# Antibody Variants Against a Cytochrome c Oxidase Subunit

The target was a cytochrome c oxidase subunit from Amniota: MLSVEAQKPPKGKWTTPPFDPRFPNQNQTRNCYQNFLDYHRCVKAMNRRGKSTQPCEYYFRVYHSLCPISWVQRWNQQIQDGTFAGKI

The starting antibody Fv, numbered sequentially along each chain, was: VH: QVQLVQSGAEVKKPGSSVKVSCKASGYTSTNYLISWVRQAPGQGLEYLGIIFPKGLATNYNEKFKGRVTITADKSTSTAYMELSSLRSEDTAVYYCARDDLKLNPSDKDEYVWGQGTMVTVSS VL: DVVMTQSPLSLPVTLGQPASISCRSSQSLRYSSNYNYLYWFQQRPGQSPRRLIYEGSKRDSGVPDRFSGSGSGTDFTLKISRVEAEDVGVYYCMQNYQSPYTFGQGTKLEIK

The predicted pose of the binder on its target:
Amino acid sequence: MLSVEAQKPPKGKWTTPPFDPRFPNQNQTRNCYQNFLDYHRCVKAMNRRGKSTQPCEYYFRVYHSLCPISWVQRWNQQIQDGTFAGKI
Amino acid sequence: QVQLVQSGAEVKKPGSSVKVSCKASGYTSTNYLISWVRQAPGQGLEYLGIIFPKGLATNYNEKFKGRVTITADKSTSTAYMELSSLRSEDTAVYYCARDDLKLNPSDKDEYVWGQGTMVTVSS
Amino acid sequence: DVVMTQSPLSLPVTLGQPASISCRSSQSLRYSSNYNYLYWFQQRPGQSPRRLIYEGSKRDSGVPDRFSGSGSGTDFTLKISRVEAEDVGVYYCMQNYQSPYTFGQGTKLEIK
Repeated sequence: MLSVEAQKPPKGKWTTPPFDPRFPNQNQTRNCYQNFLDYHRCVKAMNRRGKSTQPCEYYFRVYHSLCPISWVQRWNQQIQDGTFAGKI
Repeated sequence: QVQLVQSGAEVKKPGSSVKVSCKASGYTSTNYLISWVRQAPGQGLEYLGIIFPKGLATNYNEKFKGRVTITADKSTSTAYMELSSLRSEDTAVYYCARDDLKLNPSDKDEYVWGQGTMVTVSS
Repeated sequence: DVVMTQSPLSLPVTLGQPASISCRSSQSLRYSSNYNYLYWFQQRPGQSPRRLIYEGSKRDSGVPDRFSGSGSGTDFTLKISRVEAEDVGVYYCMQNYQSPYTFGQGTKLEIK
């Protein structure tokens, strides 16, 4: 029932993405970021199991449609550099 | 097999709104999106926006921002596109299209278009 | 916006001869070596569009093998190895790499 285990704070600093008026929203900024995280978590889990990452495509298509490309480019660079703050 | 059936043709006055429906039938997965595209007479295809019905996430072509609203009702397997403040240049055939995002390599690959809905905007 | 440019815009072809349509994007559509965010659609006169090719090179179910898609990144080609009368129509490329999704101008294929 109570199954949440405390996660150590992620390394690096997480920040909320800046407001973008093309996505006025009622959680679109959070939805964009959550699907970005879900994609990378899915890929990592599938790779760990030696399975196809095709099931992760849904999250990819969602975040790529919701997120400005500049945010995606920045986050991908942060992942590559080891400075991305989100837990993945 | 999936079929998309759209609502019938409409004739509208400038300044009004139109709401086109797109009903899916057949067995379908939950990991899909619905796109809305239009084609003015004798012209090419123009994207309006998408909806991912599972989470109701939407994205719109910025050209139409503020005039287009896309919604979905999962209980009836129907997506809707509403275009407001109509102008004569909005006269076009409006299509919905469904893109199934395969979860497994063995899933059948389906990308289906509705039959189109002619919307004529005239004074 | 990603600009999609097709050539030629008009393509008269003799029955049984090959046809080739080029599509160029203003930025790379490549996700991986076998996955590009590029679709090809066929629209026969008076009909809704029909998908022919997805992910840059994969034929949709029921599409004859005389249709093939190739290319990667910014340059893509749709080829018809032997044109048949039923192939008359307008062909569109489309990118779904980033919103707004955009189409090429269309290539009208007709039999001369």

All structures and binding effects described here were computed, and none was measured.

## 1. Heavy Asn31 and Asn59

The first mutant carried isoleucine in place of heavy Asn31, which lay against target Tyr58, and tyrosine in place of heavy Asn59, which touched target Ser65 and hydrogen-bonded to its backbone. The predicted grip was greatly loosened, leaving the starting design as the incumbent. No reliable pose emerged, but losing the backbone bond may have contributed.

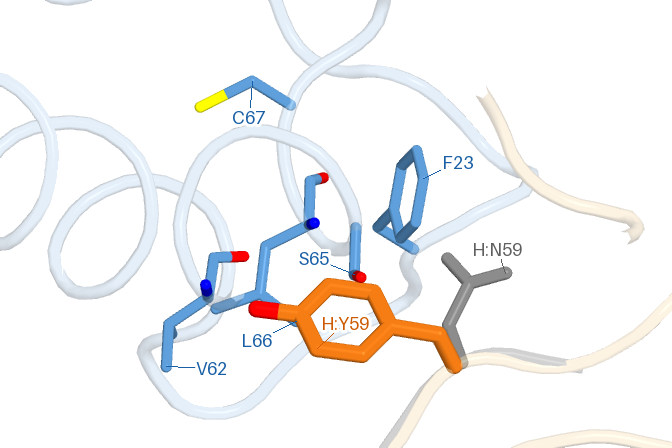
Tyrosine in place of heavy Asn59 is overlaid on the incumbent's pose, with the old side chain gray, the new one orange and target Phe23, Val62, Ser65, Leu66 and Cys67 blue. Only one of the repeated predictions is pictured each time, with dashes for its possible hydrogen bonds; the text goes by what most predictions agree on, which may be fewer bonds.

## 2. Heavy Leu33 and light Ser99

Heavy Leu33 grazed target Arg61, and light Ser99 grazed target Ser65. With tyrosine in place of the leucine and arginine in place of the serine, predicted binding came out far weaker than for the incumbent. The mutant could not be placed with confidence, and either larger polar side chain could have been responsible.

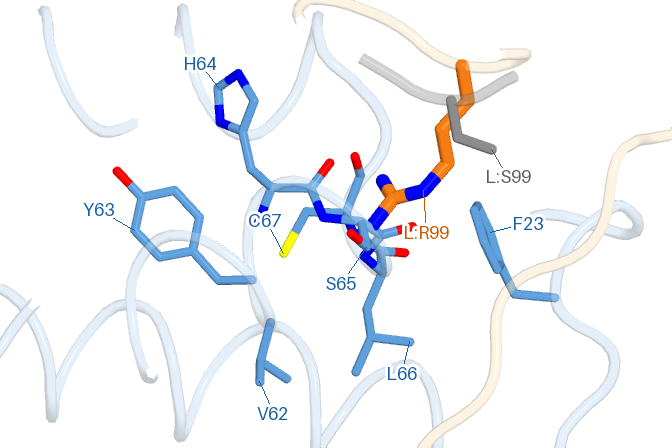
Arginine in place of light Ser99 is overlaid near target Phe23 and Val62 through Cys67.

## 3. Heavy Ala57 and light Asn96

Leucine went in place of heavy Ala57, which rested on target Leu66, and aspartate in place of light Asn96, which just reached target Arg61. The pair was a large loss for predicted binding. The new contacts were uncertain; leucine may have crowded the helix, or aspartate may have been costly to bury.

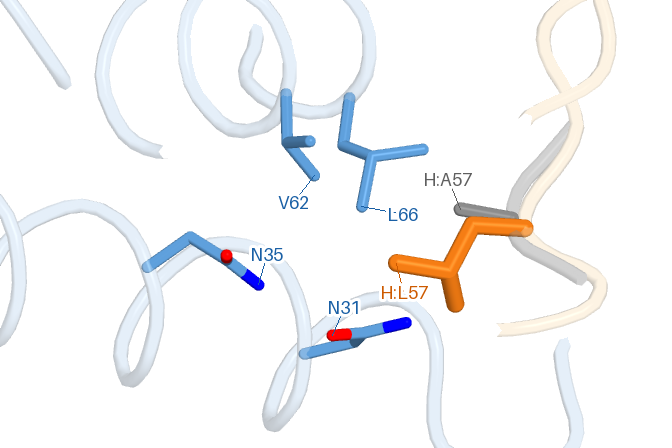
Leucine in place of heavy Ala57 is overlaid near target Asn31, Asn35, Val62 and Leu66.

## 4. Heavy Leu101 and light Gln98

Heavy Leu101, in CDR-H3, nestled against target Tyr58 and Arg61, while light Gln98 brushed target Ile69. Where tyrosine stood in place of the leucine and tryptophan in place of the glutamine, computed affinity fell steeply. No dependable structure resulted, though one or both rings may have been too bulky.

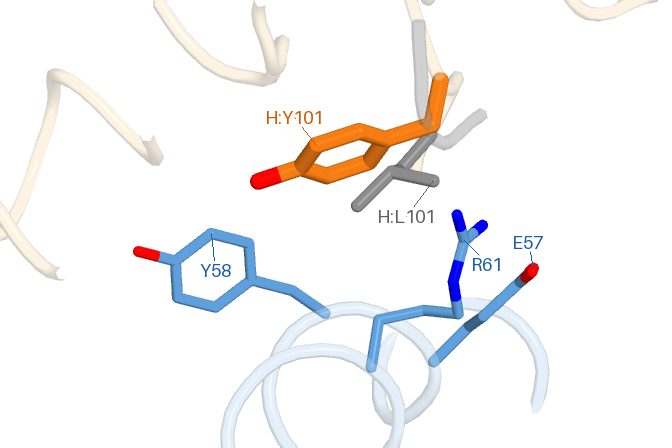
Tyrosine in place of heavy Leu101 is overlaid near target Glu57, Tyr58 and Arg61.

## 5. Heavy Phe52

The binder was given methionine in place of heavy Phe52, a CDR-H2 residue that lay across target Tyr58, Arg61, Val62 and Ser65. Its modelled grip was thereby much loosened. Although the pose was unresolved, the result suggested that hydrophobicity alone was insufficient: a flexible chain probably could not cover the helix as a flat, rigid ring did.

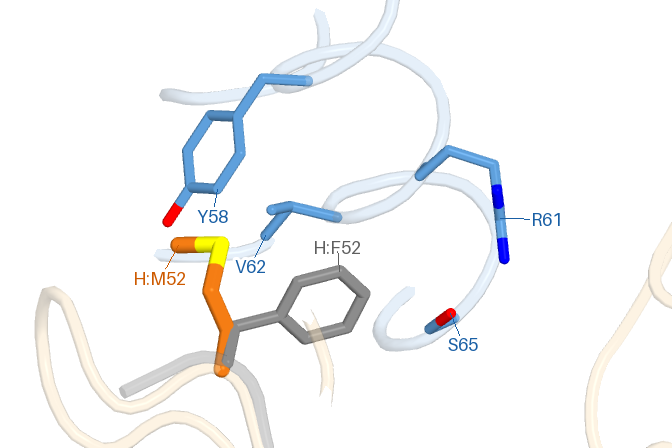
Methionine in place of heavy Phe52 is overlaid near target Tyr58, Arg61, Val62 and Ser65.

## 6. Light Tyr97

Light Tyr97, in CDR-L3, hydrogen-bonded through its backbone to target His64. With histidine in its place, predicted binding came out far weaker than for the incumbent. There was no trustworthy pose, and the old contact did not explain the loss, since histidine offered the same backbone. The larger ring may have supported the loop.

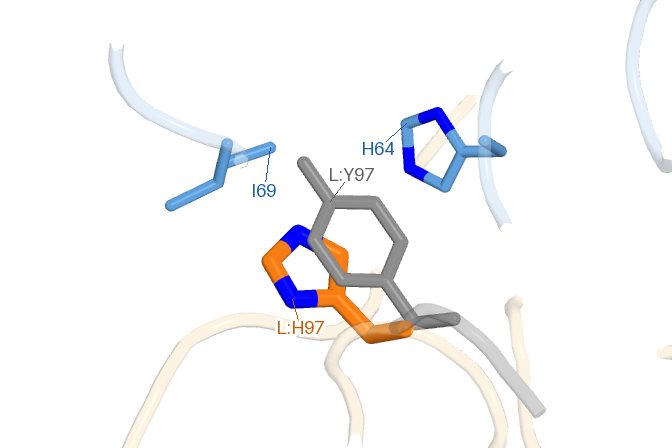
Histidine in place of light Tyr97 is overlaid near target His64 and Ile69.

## 7. Heavy Pro105

Glutamine went in place of heavy Pro105, a CDR-H3 residue that skimmed target Gln54. The swap was roughly binding-neutral in the prediction and was not kept. Glutamine found no lasting partner, and the pose shifted: heavy Ala57 met target Asn31, and target Arg61 gained contact with light Tyr37 while losing it with heavy Phe52. The proline apparently contributed little.

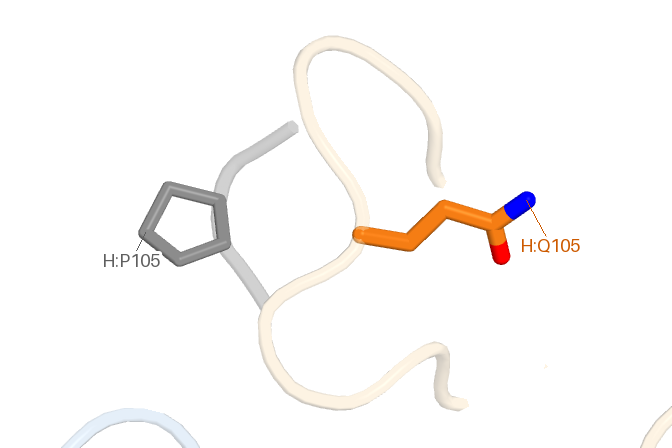
Glutamine in place of heavy Pro105 is shown with the earlier binder laid onto the mutant's pose and no target residue near enough to draw.

## 8. Light Tyr101

Light Tyr101, in CDR-L3, formed a hydrogen bond with target Ser65. Where glutamine stood in its place, the binder's predicted affinity slipped. The resulting contacts could not be assigned. Glutamine could also form hydrogen bonds, but perhaps lacked the reach and rigidity to make this one.

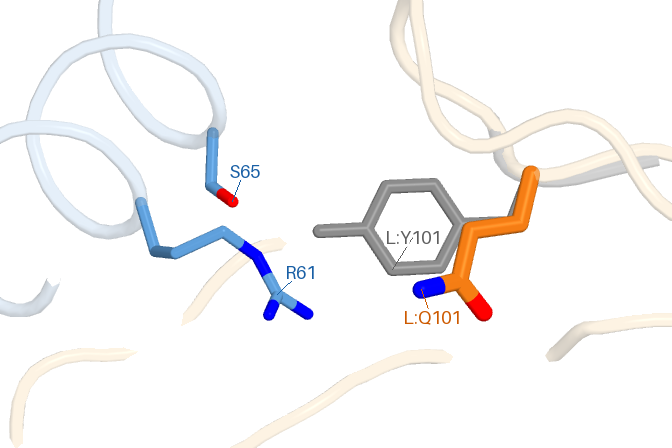
Glutamine in place of light Tyr101 is overlaid near target Arg61 and Ser65.

## 9. Heavy Asp99 and Leu103

CDR-H3 received serine in place of heavy Asp99, which formed a salt bridge with target Arg61, and tyrosine in place of heavy Leu103, which lightly touched target Gln54 and Pro55. The expected grip was sharply loosened. No clear pose was found. Neutral serine could not sustain the salt bridge, a likely cause, although the swaps were not separated.

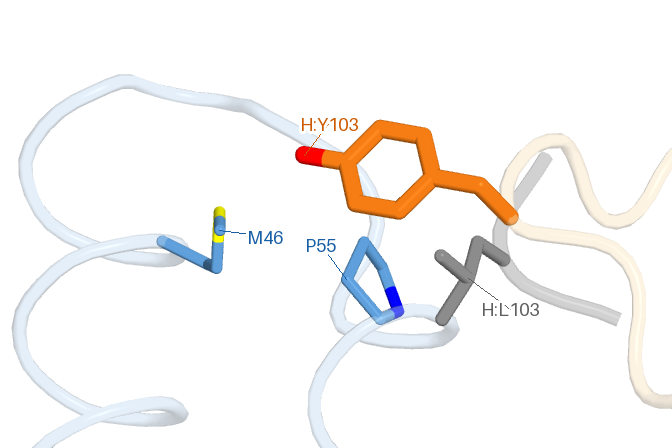
Tyrosine in place of heavy Leu103 is overlaid near target Met46 and Pro55.

## 10. Heavy Asn31

With valine in place of heavy Asn31, the CDR-H1 neighbor of target Tyr58, computed binding came out weaker than for the incumbent. The mutant's placement was uncertain. Like isoleucine in mutant 1, valine was branched and nonpolar, and this position seemed to prefer a polar amide beside the target's phenol.

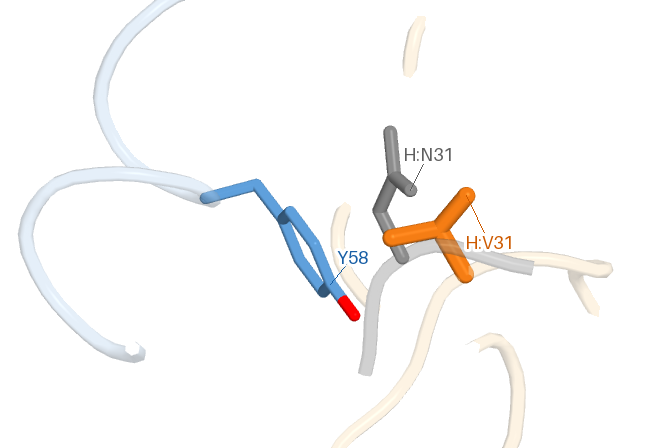
Valine in place of heavy Asn31 is overlaid near target Tyr58.

## 11. Heavy Asn59

Tyrosine went in place of heavy Asn59, the CDR-H2 partner of the target Ser65 backbone, this time alone. The swap was a large loss for predicted binding, enough to account for mutant 1. The structure remained in doubt, but the long ring probably could not fit where the short amide had bonded.

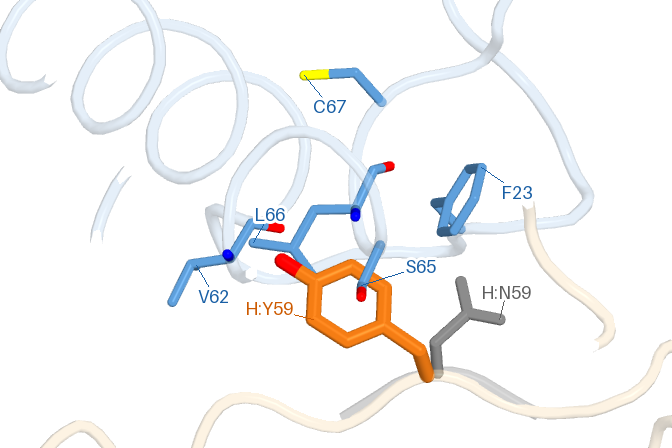
Tyrosine in place of heavy Asn59 is overlaid near target Phe23, Val62, Ser65, Leu66 and Cys67.

## 12. Heavy Lys54 and Asn104

Heavy Lys54 leaned on target Tyr58, and heavy Asn104 made glancing contact with target Gln54. Where isoleucine stood in place of the lysine and leucine in place of the asparagine, modelled affinity dropped a long way. Both swaps traded polar groups for hydrocarbon, but no credible pose showed which mattered.

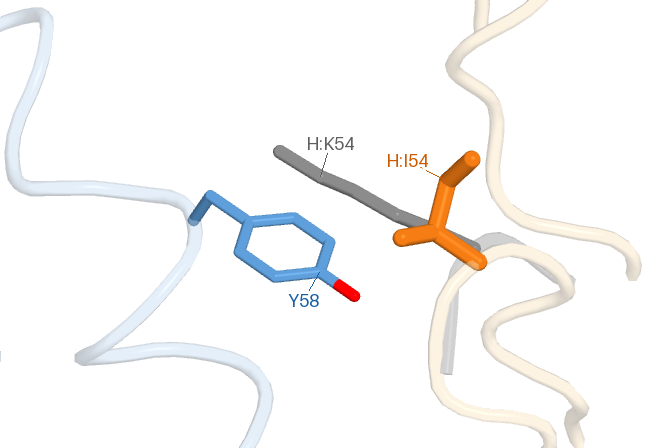
Isoleucine in place of heavy Lys54 is overlaid near target Tyr58.

## 13. Heavy Lys54

The binder was altered only by methionine in place of heavy Lys54, in CDR-H2 beside target Tyr58. Its predicted grip was thereby greatly loosened. The new contacts were undetermined. Because methionine kept a long, unbranched chain, the loss pointed to lysine's charged amine, which isoleucine had also lacked.

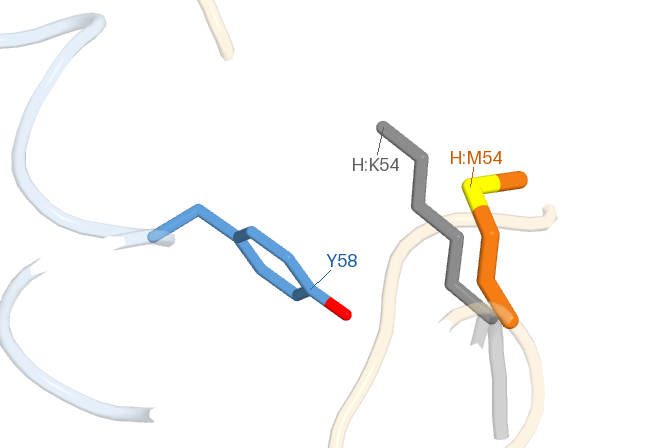
Methionine in place of heavy Lys54 is overlaid near target Tyr58.

## 14. Heavy Asn59 and Leu101

Heavy Asn59 held the backbone of target Ser65, and heavy Leu101 adjoined target Tyr58 and Arg61. With tyrosine in place of the asparagine and glutamate in place of the leucine, predicted binding came out far weaker than for the incumbent. No pose was convincing. Glutamate might have paired with target Arg61, but it brought no evident rescue, and the tyrosine swap masked any harm it did.

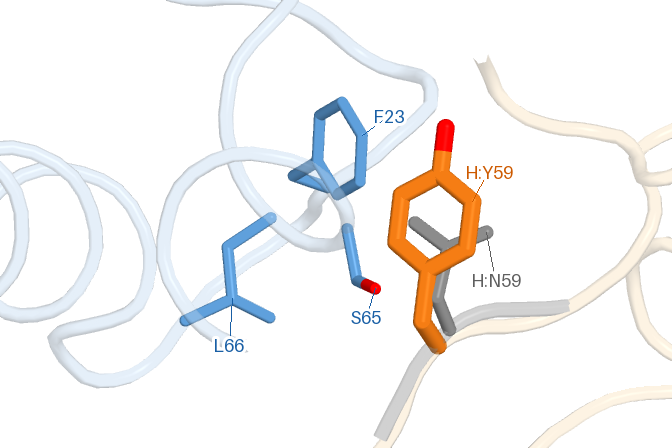
Tyrosine in place of heavy Asn59 is overlaid near target Phe23, Ser65 and Leu66.

## 15. Light Tyr101

Threonine went in place of light Tyr101, the hydrogen-bond partner of target Ser65. The swap was a loss for computed binding, and the geometry was left unclear. Threonine kept a hydroxyl but held it close to the backbone, suggesting, as glutamine had, that the polar group's placement mattered.

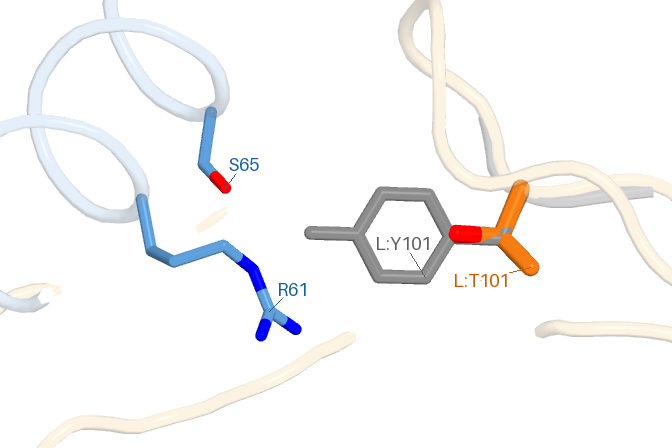
Threonine in place of light Tyr101 is overlaid near target Arg61 and Ser65.

## 16. Heavy Lys102

Heavy Lys102, in CDR-H3, hydrogen-bonded through its backbone to target Gln54. Where arginine stood in its place, predicted affinity climbed, and this mutant became the incumbent.

Arginine gave up that bond and only brushed target Glu57. Elsewhere, the backbones of heavy Gly55 and Leu56 gained hydrogen bonds to target Asn31 and Asn27, respectively. Heavy Phe52 left target Arg61 and Ser65 for Leu66, and heavy Asn59 stopped pressing on target Ser65. Arginine's own contact did not explain the gain, which may have come from this reseating of CDR-H2.

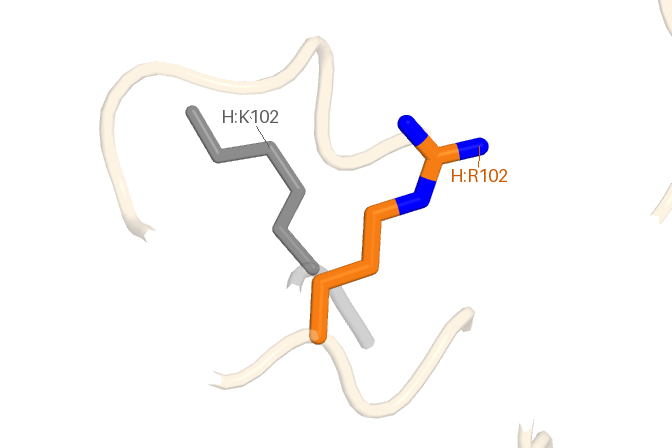
Arginine in place of heavy Lys102 is shown with the earlier binder laid onto the mutant's pose and no target residue near enough to draw.

## 17. Heavy Leu33 and light Tyr35

The new incumbent received phenylalanine in place of heavy Leu33, which grazed target Arg61 and Ser65, and leucine in place of light Tyr35, which lay against target Glu57 and hydrogen-bonded to it. Its predicted grip was thereby tightened, and both swaps were kept.

Phenylalanine settled against target Arg61, Ser65 and Leu66, while leucine stayed on target Glu57 without the hydrogen bond. Heavy Ile50 and light Tyr101 gained packing against target Ser65, as did light Asn96 against target Arg61, but light Ser99 lost a backbone-to-backbone bond with target His64. Fuller packing along the helix plausibly outweighed the lost bonds, though neither swap could be credited alone.

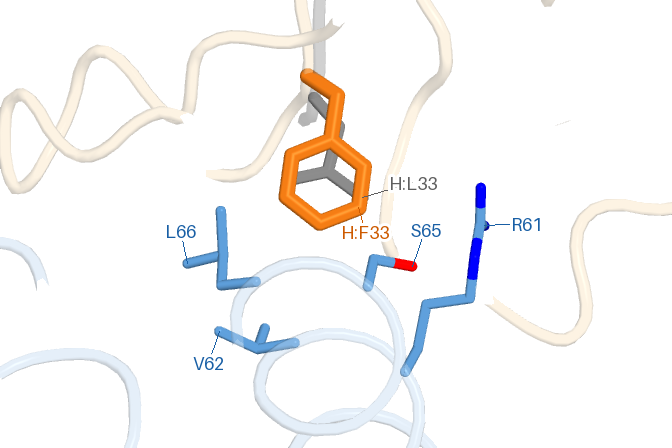
Phenylalanine in place of heavy Leu33 is shown with target Arg61, Val62, Ser65 and Leu66.

## What the predictions favored

Mutant 17 ranked best, with predicted binding far better than at the start and an interface modelled with moderate confidence. It carried heavy Phe33, heavy Arg102 and light Leu35.

Its sequence was: VH: QVQLVQSGAEVKKPGSSVKVSCKASGYTSTNYFISWVRQAPGQGLEYLGIIFPKGLATNYNEKFKGRVTITADKSTSTAYMELSSLRSEDTAVYYCARDDLRLNPSDKDEYVWGQGTMVTVSS VL: DVVMTQSPLSLPVTLGQPASISCRSSQSLRYSSNLNYLYWFQQRPGQSPRRLIYEGSKRDSGVPDRFSGSGSGTDFTLKISRVEAEDVGVYYCMQNYQSPYTFGQGTKLEIK

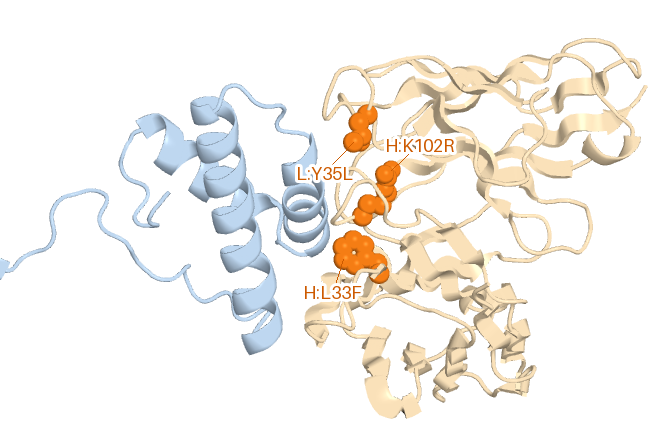
The final complex is shown with the target pale blue, the binder pale orange and the side chains that differ from the start as orange spheres.

The predictions favored aromatic and aliphatic cover along the target helix from Glu57 to Leu66. Heavy Phe33 and Phe52 together covered target Arg61, Val62, Ser65 and Leu66, while heavy Leu101 and Leu103 met target Tyr58. Light Tyr31, Tyr37 and Tyr97 gathered around target Phe60, and leucine sufficed at light 35 beside target Glu57.

They also favored well-placed polar groups: heavy Asp99 paired with target Arg61, light Tyr101 bonded to target Arg61 and Ser65, heavy Asn31 to target Tyr58, and heavy Asn59 to the backbone of target Leu66. Lysine was preferred at heavy 54 and arginine at heavy 102, although the final contacts explained neither preference.

Single swaps argued against valine at heavy 31, methionine at heavy 52 or 54, tyrosine at heavy 59, histidine at light 97, and glutamine or threonine at light 101. Paired swaps warned less firmly against enlarging heavy Ala57 or Leu101, removing the charge of heavy Asp99, or choosing tyrosine over phenylalanine at heavy 33. Overall, the predictions favored a binder that kept its central rings and polar anchors while packing more fully around target Arg61, Ser65 and Leu66.